Shaping a nanobody against a DUF433 protein

Near the end of the target's last helix sits a leucine that side chains from several parts of our nanobody gather around. The target is a DUF433 domain-containing protein from a Chloroflexota bacterium, and this sequence may be just one domain of it: MATSKTKLHDERLIAEHVEPKDFRAGGRADARTSGGVPIWALIGHLRVVEGGVDEVASAYDLPREEVEAALAYYRRNKAYIDARLLLNSD

We start from this nanobody: QVQLVESGGGLVQAGGSLRLSCAASGSTSGIFITGWYRQAPGKQRELVAVINDEGDKYYADSVEGRSTISSDNAKNTVYLQLSSLKPEDTAVYYCNALQVGSRYHRRLYKYWGQGTQVTVSS

The two are predicted to dock like this:
Amino acid sequence: MATSKTKLHDERLIAEHVEPKDFRAGGRADARTSGGVPIWALIGHLRVVEGGVDEVASAYDLPREEVEAALAYYRRNKAYIDARLLLNSD
Amino acid sequence: QVQLVESGGGLVQAGGSLRLSCAASGSTSGIFITGWYRQAPGKQRELVAVINDEGDKYYADSVEGRSTISSDNAKNTVYLQLSSLKPEDTAVYYCNALQVGSRYHRRLYKYWGQGTQVTVSS
Repeated sequence: MATSKTKLHDERLIAEHVEPKDFRAGGRADARTSGGVPIWALIGHLRVVEGGVDEVASAYDLPREEVEAALAYYRRNKAYIDARLLLNSD
Repeated sequence: QVQLVESGGGLVQAGGSLRLSCAASGSTSGIFITGWYRQAPGKQRELVAVINDEGDKYYADSVEGRSTISSDNAKNTVYLQLSSLKPEDTAVYYCNALQVGSRYHRRLYKYWGQGTQVTVSS
């Protein structure tokens, strides 16, 4: 569930922290944070830790905001990220 | 801990339809993504379709408009309906799934079925 306030916050996070800014539809699965970490990798890691965003940010040596941006991006691109995660989870 | 069994494959004429089933059994709690892949002889395995536990769906360009993925949670089964089949769709179709383990086994687990053959004749 997203409110107008949450939607605007998510858009800001994505604009500030997710690369590239413009993709063809197929490229959405390979989006990365500004720190160079693939979104699908962060989402997979978030699924298995109990410490959430802080634990993942520490593990990847990223600002907390980049991990929050990965979540914001995932909320808009779940199917693409899930498909990519499915390919790489071994 | 989880077994995936595909069914519904077979020989079909071009233009026909098939419904593939991926039945999950065992400790299926925590499955959150199920996908279908296919592999033709001498080719790389390719993604066909994905469905997650919220009903979001993805289709590869090669089958978009000719396929529908769906789930029946009561039966722990994910379906792939293929229509307007072409000889190029001939392949072994595999389902796979991702599961988040319990808190005592917190990790992602991936399971593959053994596959079902789809053969489309001209």

Every structure here is modelled, so every effect on binding is a prediction. Numbering runs sequentially along each chain and follows no antibody scheme.

That leucine is the target's L86. Around it lie the hydrophobic A79, Y80, A83, L85 and L87, along with K78, D82, S89 and D90, while another helix contributes G44, R47 and V48. All edits are in the binder, and we compare each mutant with the template, the best design so far.

We begin in CDR3 with A97T+L98F. A97 grazes the target's L86, and L98 rests against L85, L86 and S89. For this mutant, we'd expect binding to be much weaker than the template's. No reliable complex emerges. Both side chains grow and may crowd the helix, but we can't say which is responsible.

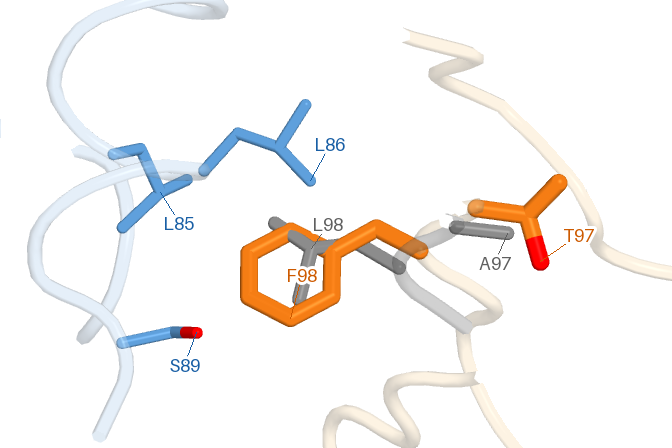
L98F and A97T beside the target's L85, L86 and S89, with old side chains gray, new ones orange and target residues blue. Dashes in these pictures mark polar contacts in a single prediction; the text goes by what most predictions agree on, which may be fewer bonds.

Next is K57R+L108Y. K57, in CDR2, only brushes the target's A79, while L108, in CDR3, lies against G44 and V48. This mutant is predicted to associate far less readily than the template, and its placement is uncertain. Tyrosine may be too large for leucine's spot, though the arginine could also matter.

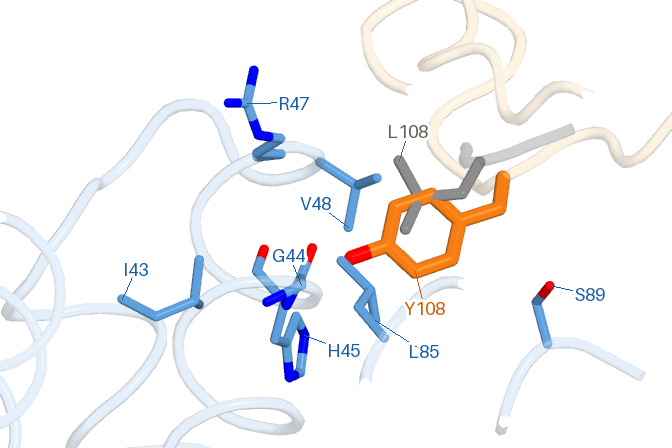
L108Y with the surrounding target residues, including G44, R47 and V48.

In CDR1 we try F32R+G35L. F32 leans on the target's R47 and L85, and G35 just reaches L86. The computed effect on binding is strongly unfavorable, with no dependable pose. A positive charge beside R47 and added bulk at the glycine are both plausible causes.

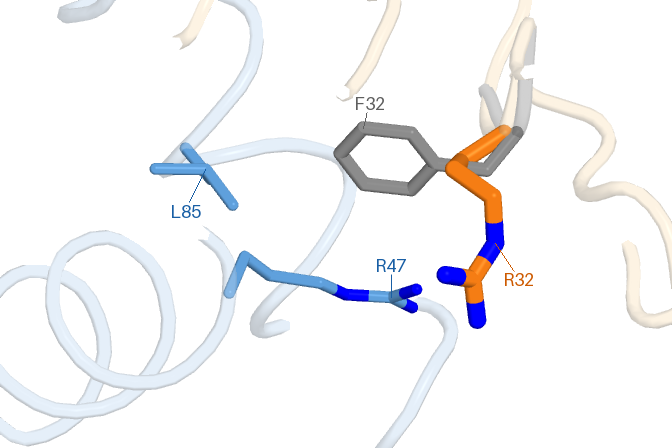
F32R, laid onto the template's pose, with the target's R47 and L85.

Now take D56V, in CDR2, where the aspartate lies against the target's K78. Here we'd expect stronger binding than the template's. The valine keeps that contact and adds A79. A nonpolar side chain probably suits the lysine's hydrocarbon stem and the alanine's methyl group. We carry D56V forward.

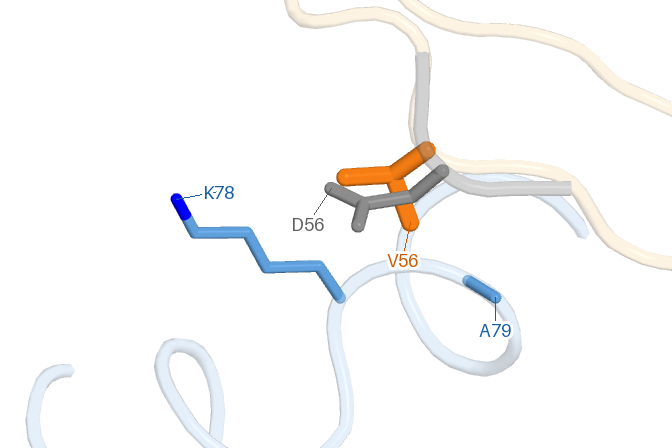
D56V beside the target's K78 and A79.

Nearby, D53N changes an aspartate that only skims the target's R47. The mutant is predicted to bind much less readily than the template, and it finds no convincing pose. Lost attraction to the arginine might contribute in this template, but so faint a contact hardly explains the size of the drop.

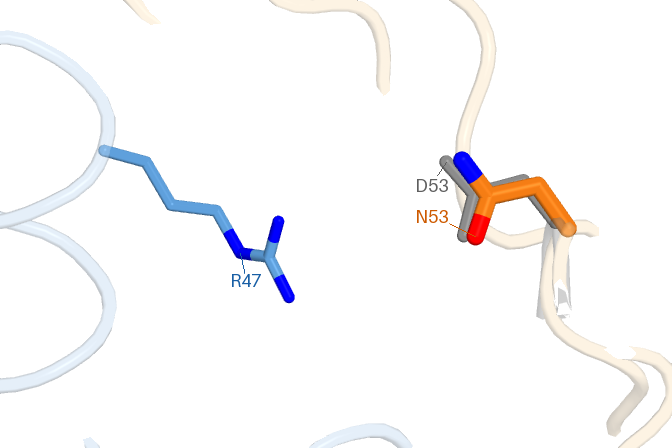
D53N and the target's R47.

With G35T we change, on its own, the glycine at the edge of the target's L86. The predicted effect is sharply unfavorable, and the complex can't be modelled with confidence. Since the mutant carrying leucine here also fared badly, this position may have little room for a side chain.

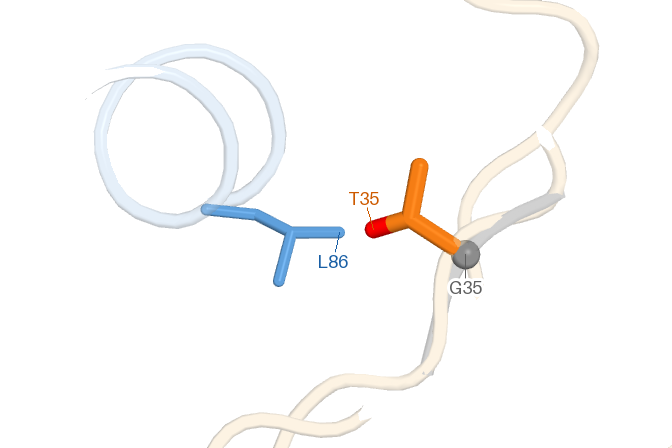
G35T, laid onto the template's pose, near the target's L86.

I33P replaces a CDR1 isoleucine that sits against the target's D82 and L86. We'd expect this mutant to bind more weakly than the template. Proline reaches the same residues, so the contacts don't explain the loss. Its ring may constrain the backbone awkwardly.

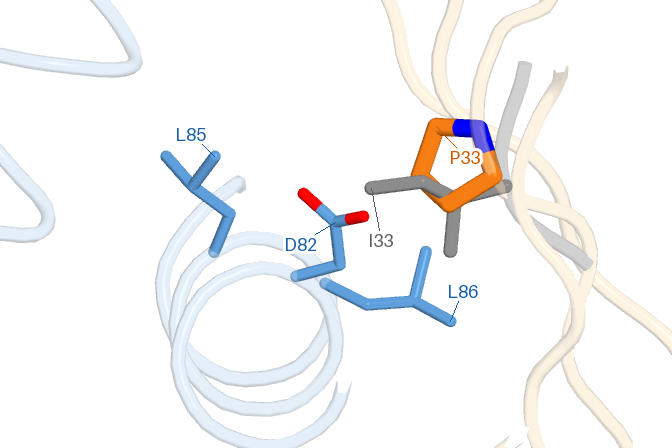
I33P with the target's D82, L85 and L86.

Back in CDR2, consider N52S+Y58L. N52 hydrogen-bonds to the target's D82, and Y58 spreads over A79, Y80 and A83. Association is predicted to be far poorer than the template's, and no trustworthy pose appears. Serine may fall short of D82, and leucine offers less surface than the ring, but the pair doesn't separate these effects.

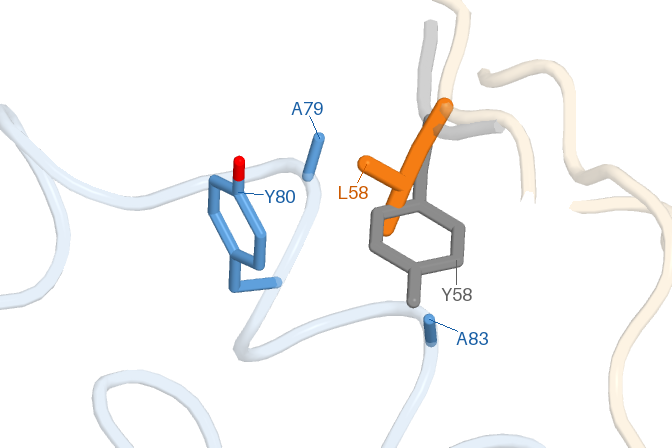
Y58L beside the target's A79, Y80 and A83.

A97H changes only the alanine that grazes the target's L86. The computed effect on binding is unfavorable. Histidine makes no lasting contact with the target, and although the binder's N52 settles closer against D82, its R106 loses a hydrogen bond to the backbone of the target's R47. The larger residue may be displacing CDR3.

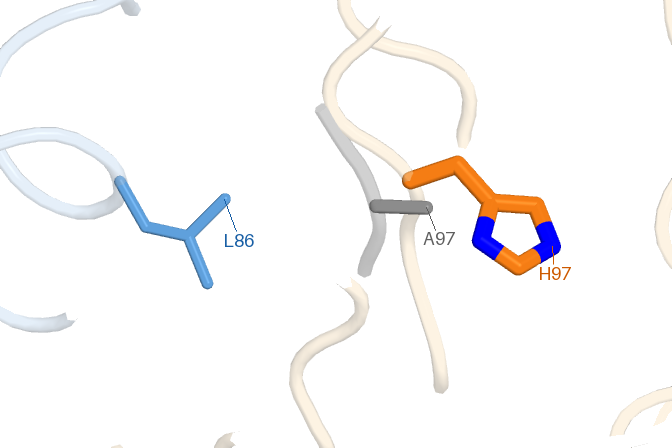
A97H near the target's L86.

A97M+K110V pairs that alanine with a CDR3 lysine, which hydrogen-bonds to the backbone of the target's L86, touches S89 and forms a salt bridge with D90. We'd expect much weaker binding than the template's. No pose is reliable. Valine can't supply the lysine's polar interactions, and methionine again enlarges position 97, so either could be at fault.

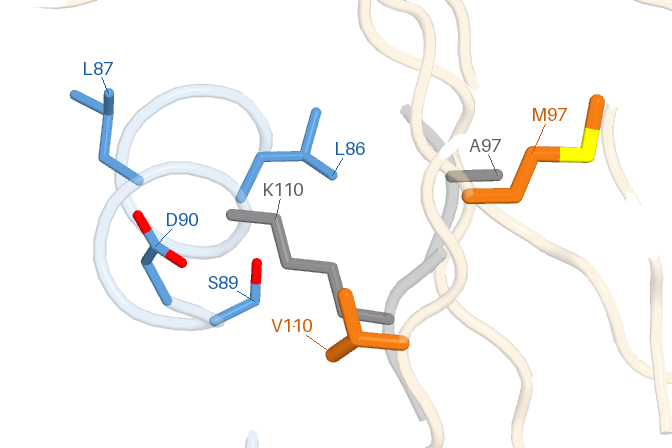
K110V and A97M with the target's L86, L87, S89 and D90.

Then comes K57G+V100D. K57 has its light touch on the target's A79, and V100, in CDR3, rests on R47. This mutant is predicted to associate far less readily than the template, with no settled placement. Aspartate might seem a natural partner for arginine, but it gives up valine's nonpolar surface, and the glycine may also loosen CDR2.

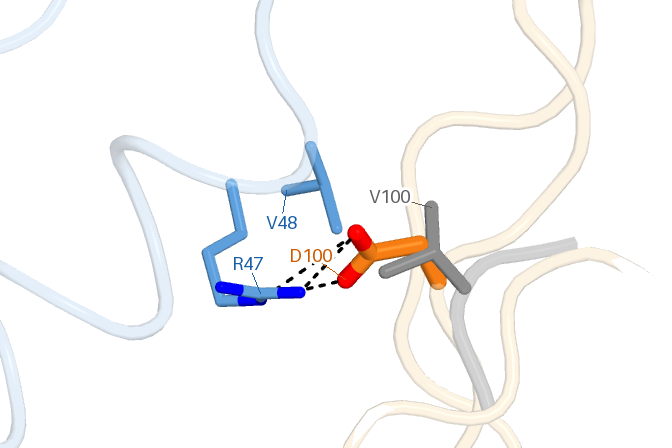
V100D beside the target's R47 and V48.

Both edits in N96L+Y104P fall in CDR3. N96 lies against the target's L86, while Y104 has no persistent contact. The predicted effect on binding is favorable. Leucine stays on L86, and proline makes no steady contact either. Elsewhere, the binder's R103 gains a salt bridge with the target's E50, while framework Y37 loses L86 and L87. Proline may shape the loop to present R103, but neither edit can take the credit alone. Both join the template.

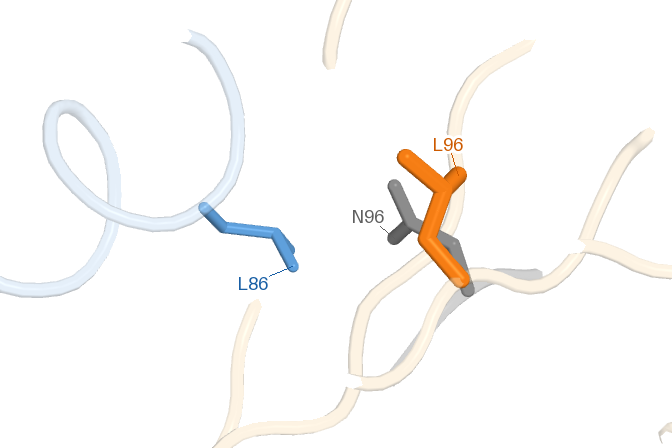
N96L against the target's L86.

Y58I alters just the tyrosine that covers the target's A79, Y80 and A83. For this mutant, we'd expect much weaker binding than the template's. Isoleucine keeps A79 and Y80 but misses A83. The binder's L47 also loses A83, its V50 loses L86, and its D53 loses a salt bridge that the template now makes with the target's R47. New contacts from the binder's F32, Y37 and E54 apparently don't compensate. The broad ring probably helps seat this whole face, which also fits the earlier leucine mutant.

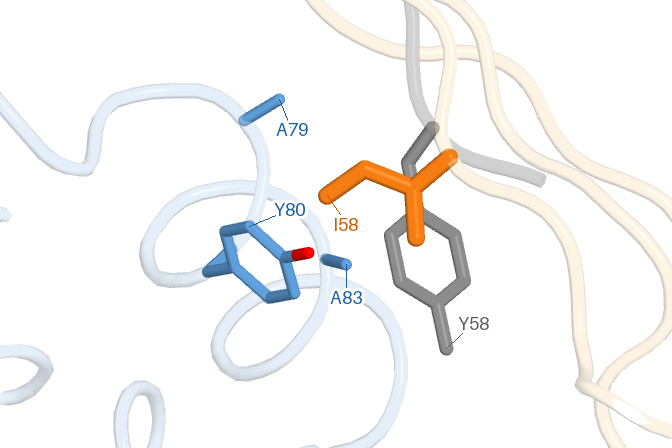
Y58I with the target's A79, Y80 and A83.

L96S revisits the leucine now resting on the target's L86. The mutant is predicted to associate more readily than the template. Serine scarcely reaches L86, but the binder's Y37 regains L86 and L87. Meanwhile its V50 loses L86, and its K110 loses a hydrogen bond to the backbone of L87. A smaller residue seems to leave room for Y37, so the previous gain may have owed little to leucine. Serine goes into the template.

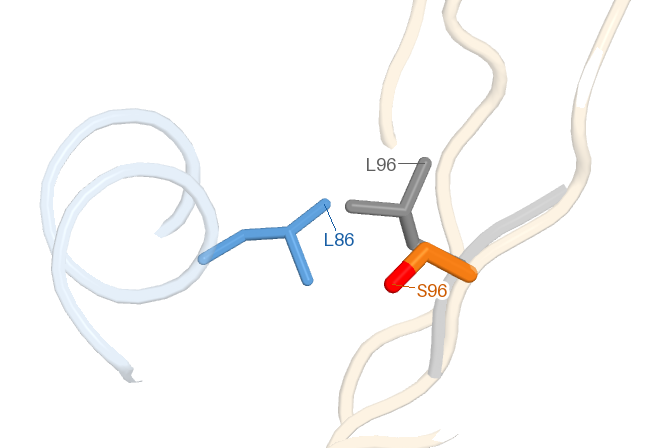
L96S beside the target's L86.

In F32V+K110S, the phenylalanine starts against the target's R47 and L85, and the lysine engages the L86 backbone, S89 and D90. The computed effect is strongly unfavorable. Valine retains only R47, and serine only S89, with a hydrogen bond to its backbone. The binder's I33 picks up L85, but its L98 loses L86 and S89, and the D53 salt bridge disappears. Both replacements probably lack reach, though we can't divide the blame.

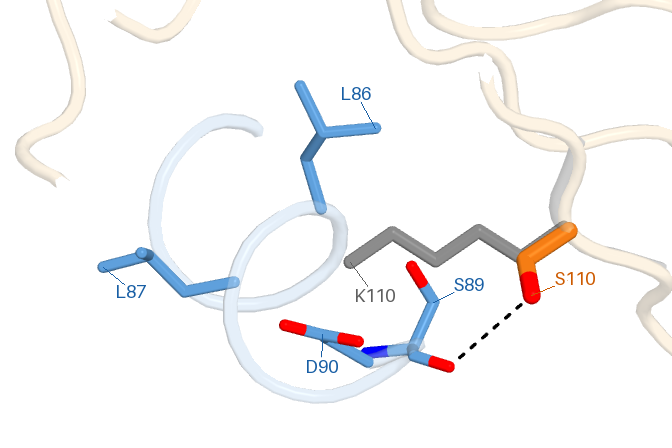
K110S with the target's L86, L87, S89 and D90.

Now consider T34V+D53N. T34, in CDR1, brushes the target's L86, and D53 has its salt bridge with R47. We'd expect binding to be stronger than the template's. Valine makes no steady contact and asparagine only skims R47, so the contacts don't explain the gain. D53N alone fared very badly in an earlier template, so its effect may depend on V34 or on the intervening edits. We keep both changes.

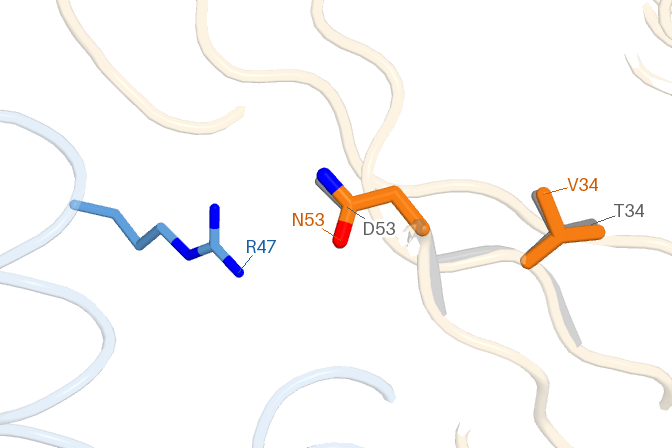
D53N and T34V, shown with the target's R47.

That mutant is the best overall. Relative to the start it carries T34V+D53N+D56V+N96S+Y104P, has a confidently modelled interface and is predicted to bind far better: QVQLVESGGGLVQAGGSLRLSCAASGSTSGIFIVGWYRQAPGKQRELVAVINNEGVKYYADSVEGRSTISSDNAKNTVYLQLSSLKPEDTAVYYCSALQVGSRPHRRLYKYWGQGTQVTVSS

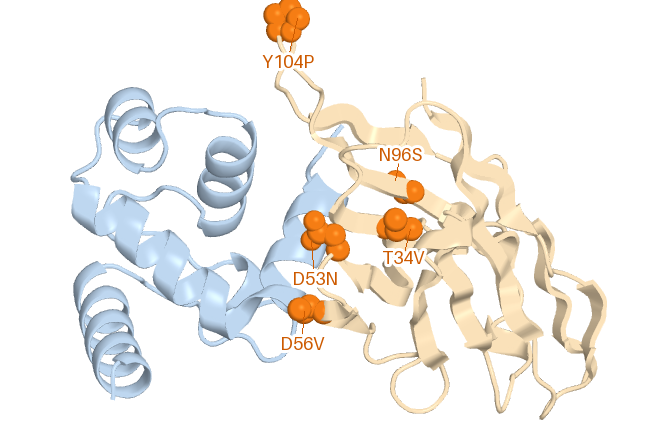
The whole final complex, with the target pale blue, the binder pale orange and side chains that differ from the start as orange spheres.

So what does this target want? The predictions favor a hydrophobic cradle for the helix bearing L86, built from the binder's I33, Y37, L47, V50 and L98, with a broad aromatic at 58 over the target's A79, Y80 and A83. The binder's F32 spans the target's R47 and L85, and its nonpolar V100 and L108 cover the other helix. Valine at binder position 56 is preferred to aspartate, even beside a lysine.

Around the rim, the favored design keeps polar partners, not all tested individually: the binder's N52 for D82, E54 for K78, R103 for E50, R106 for the R47 backbone, and the long K110 for the stretch from L86 to D90.

The predictions also favor keeping binder positions 35, 96 and 97 small, as glycine, serine and alanine. They argue against proline at 33, a branched aliphatic residue at 58 and, less directly, shortening 32 or 110. Asparagine at 53 is favored only in the later template, alongside valine at 34.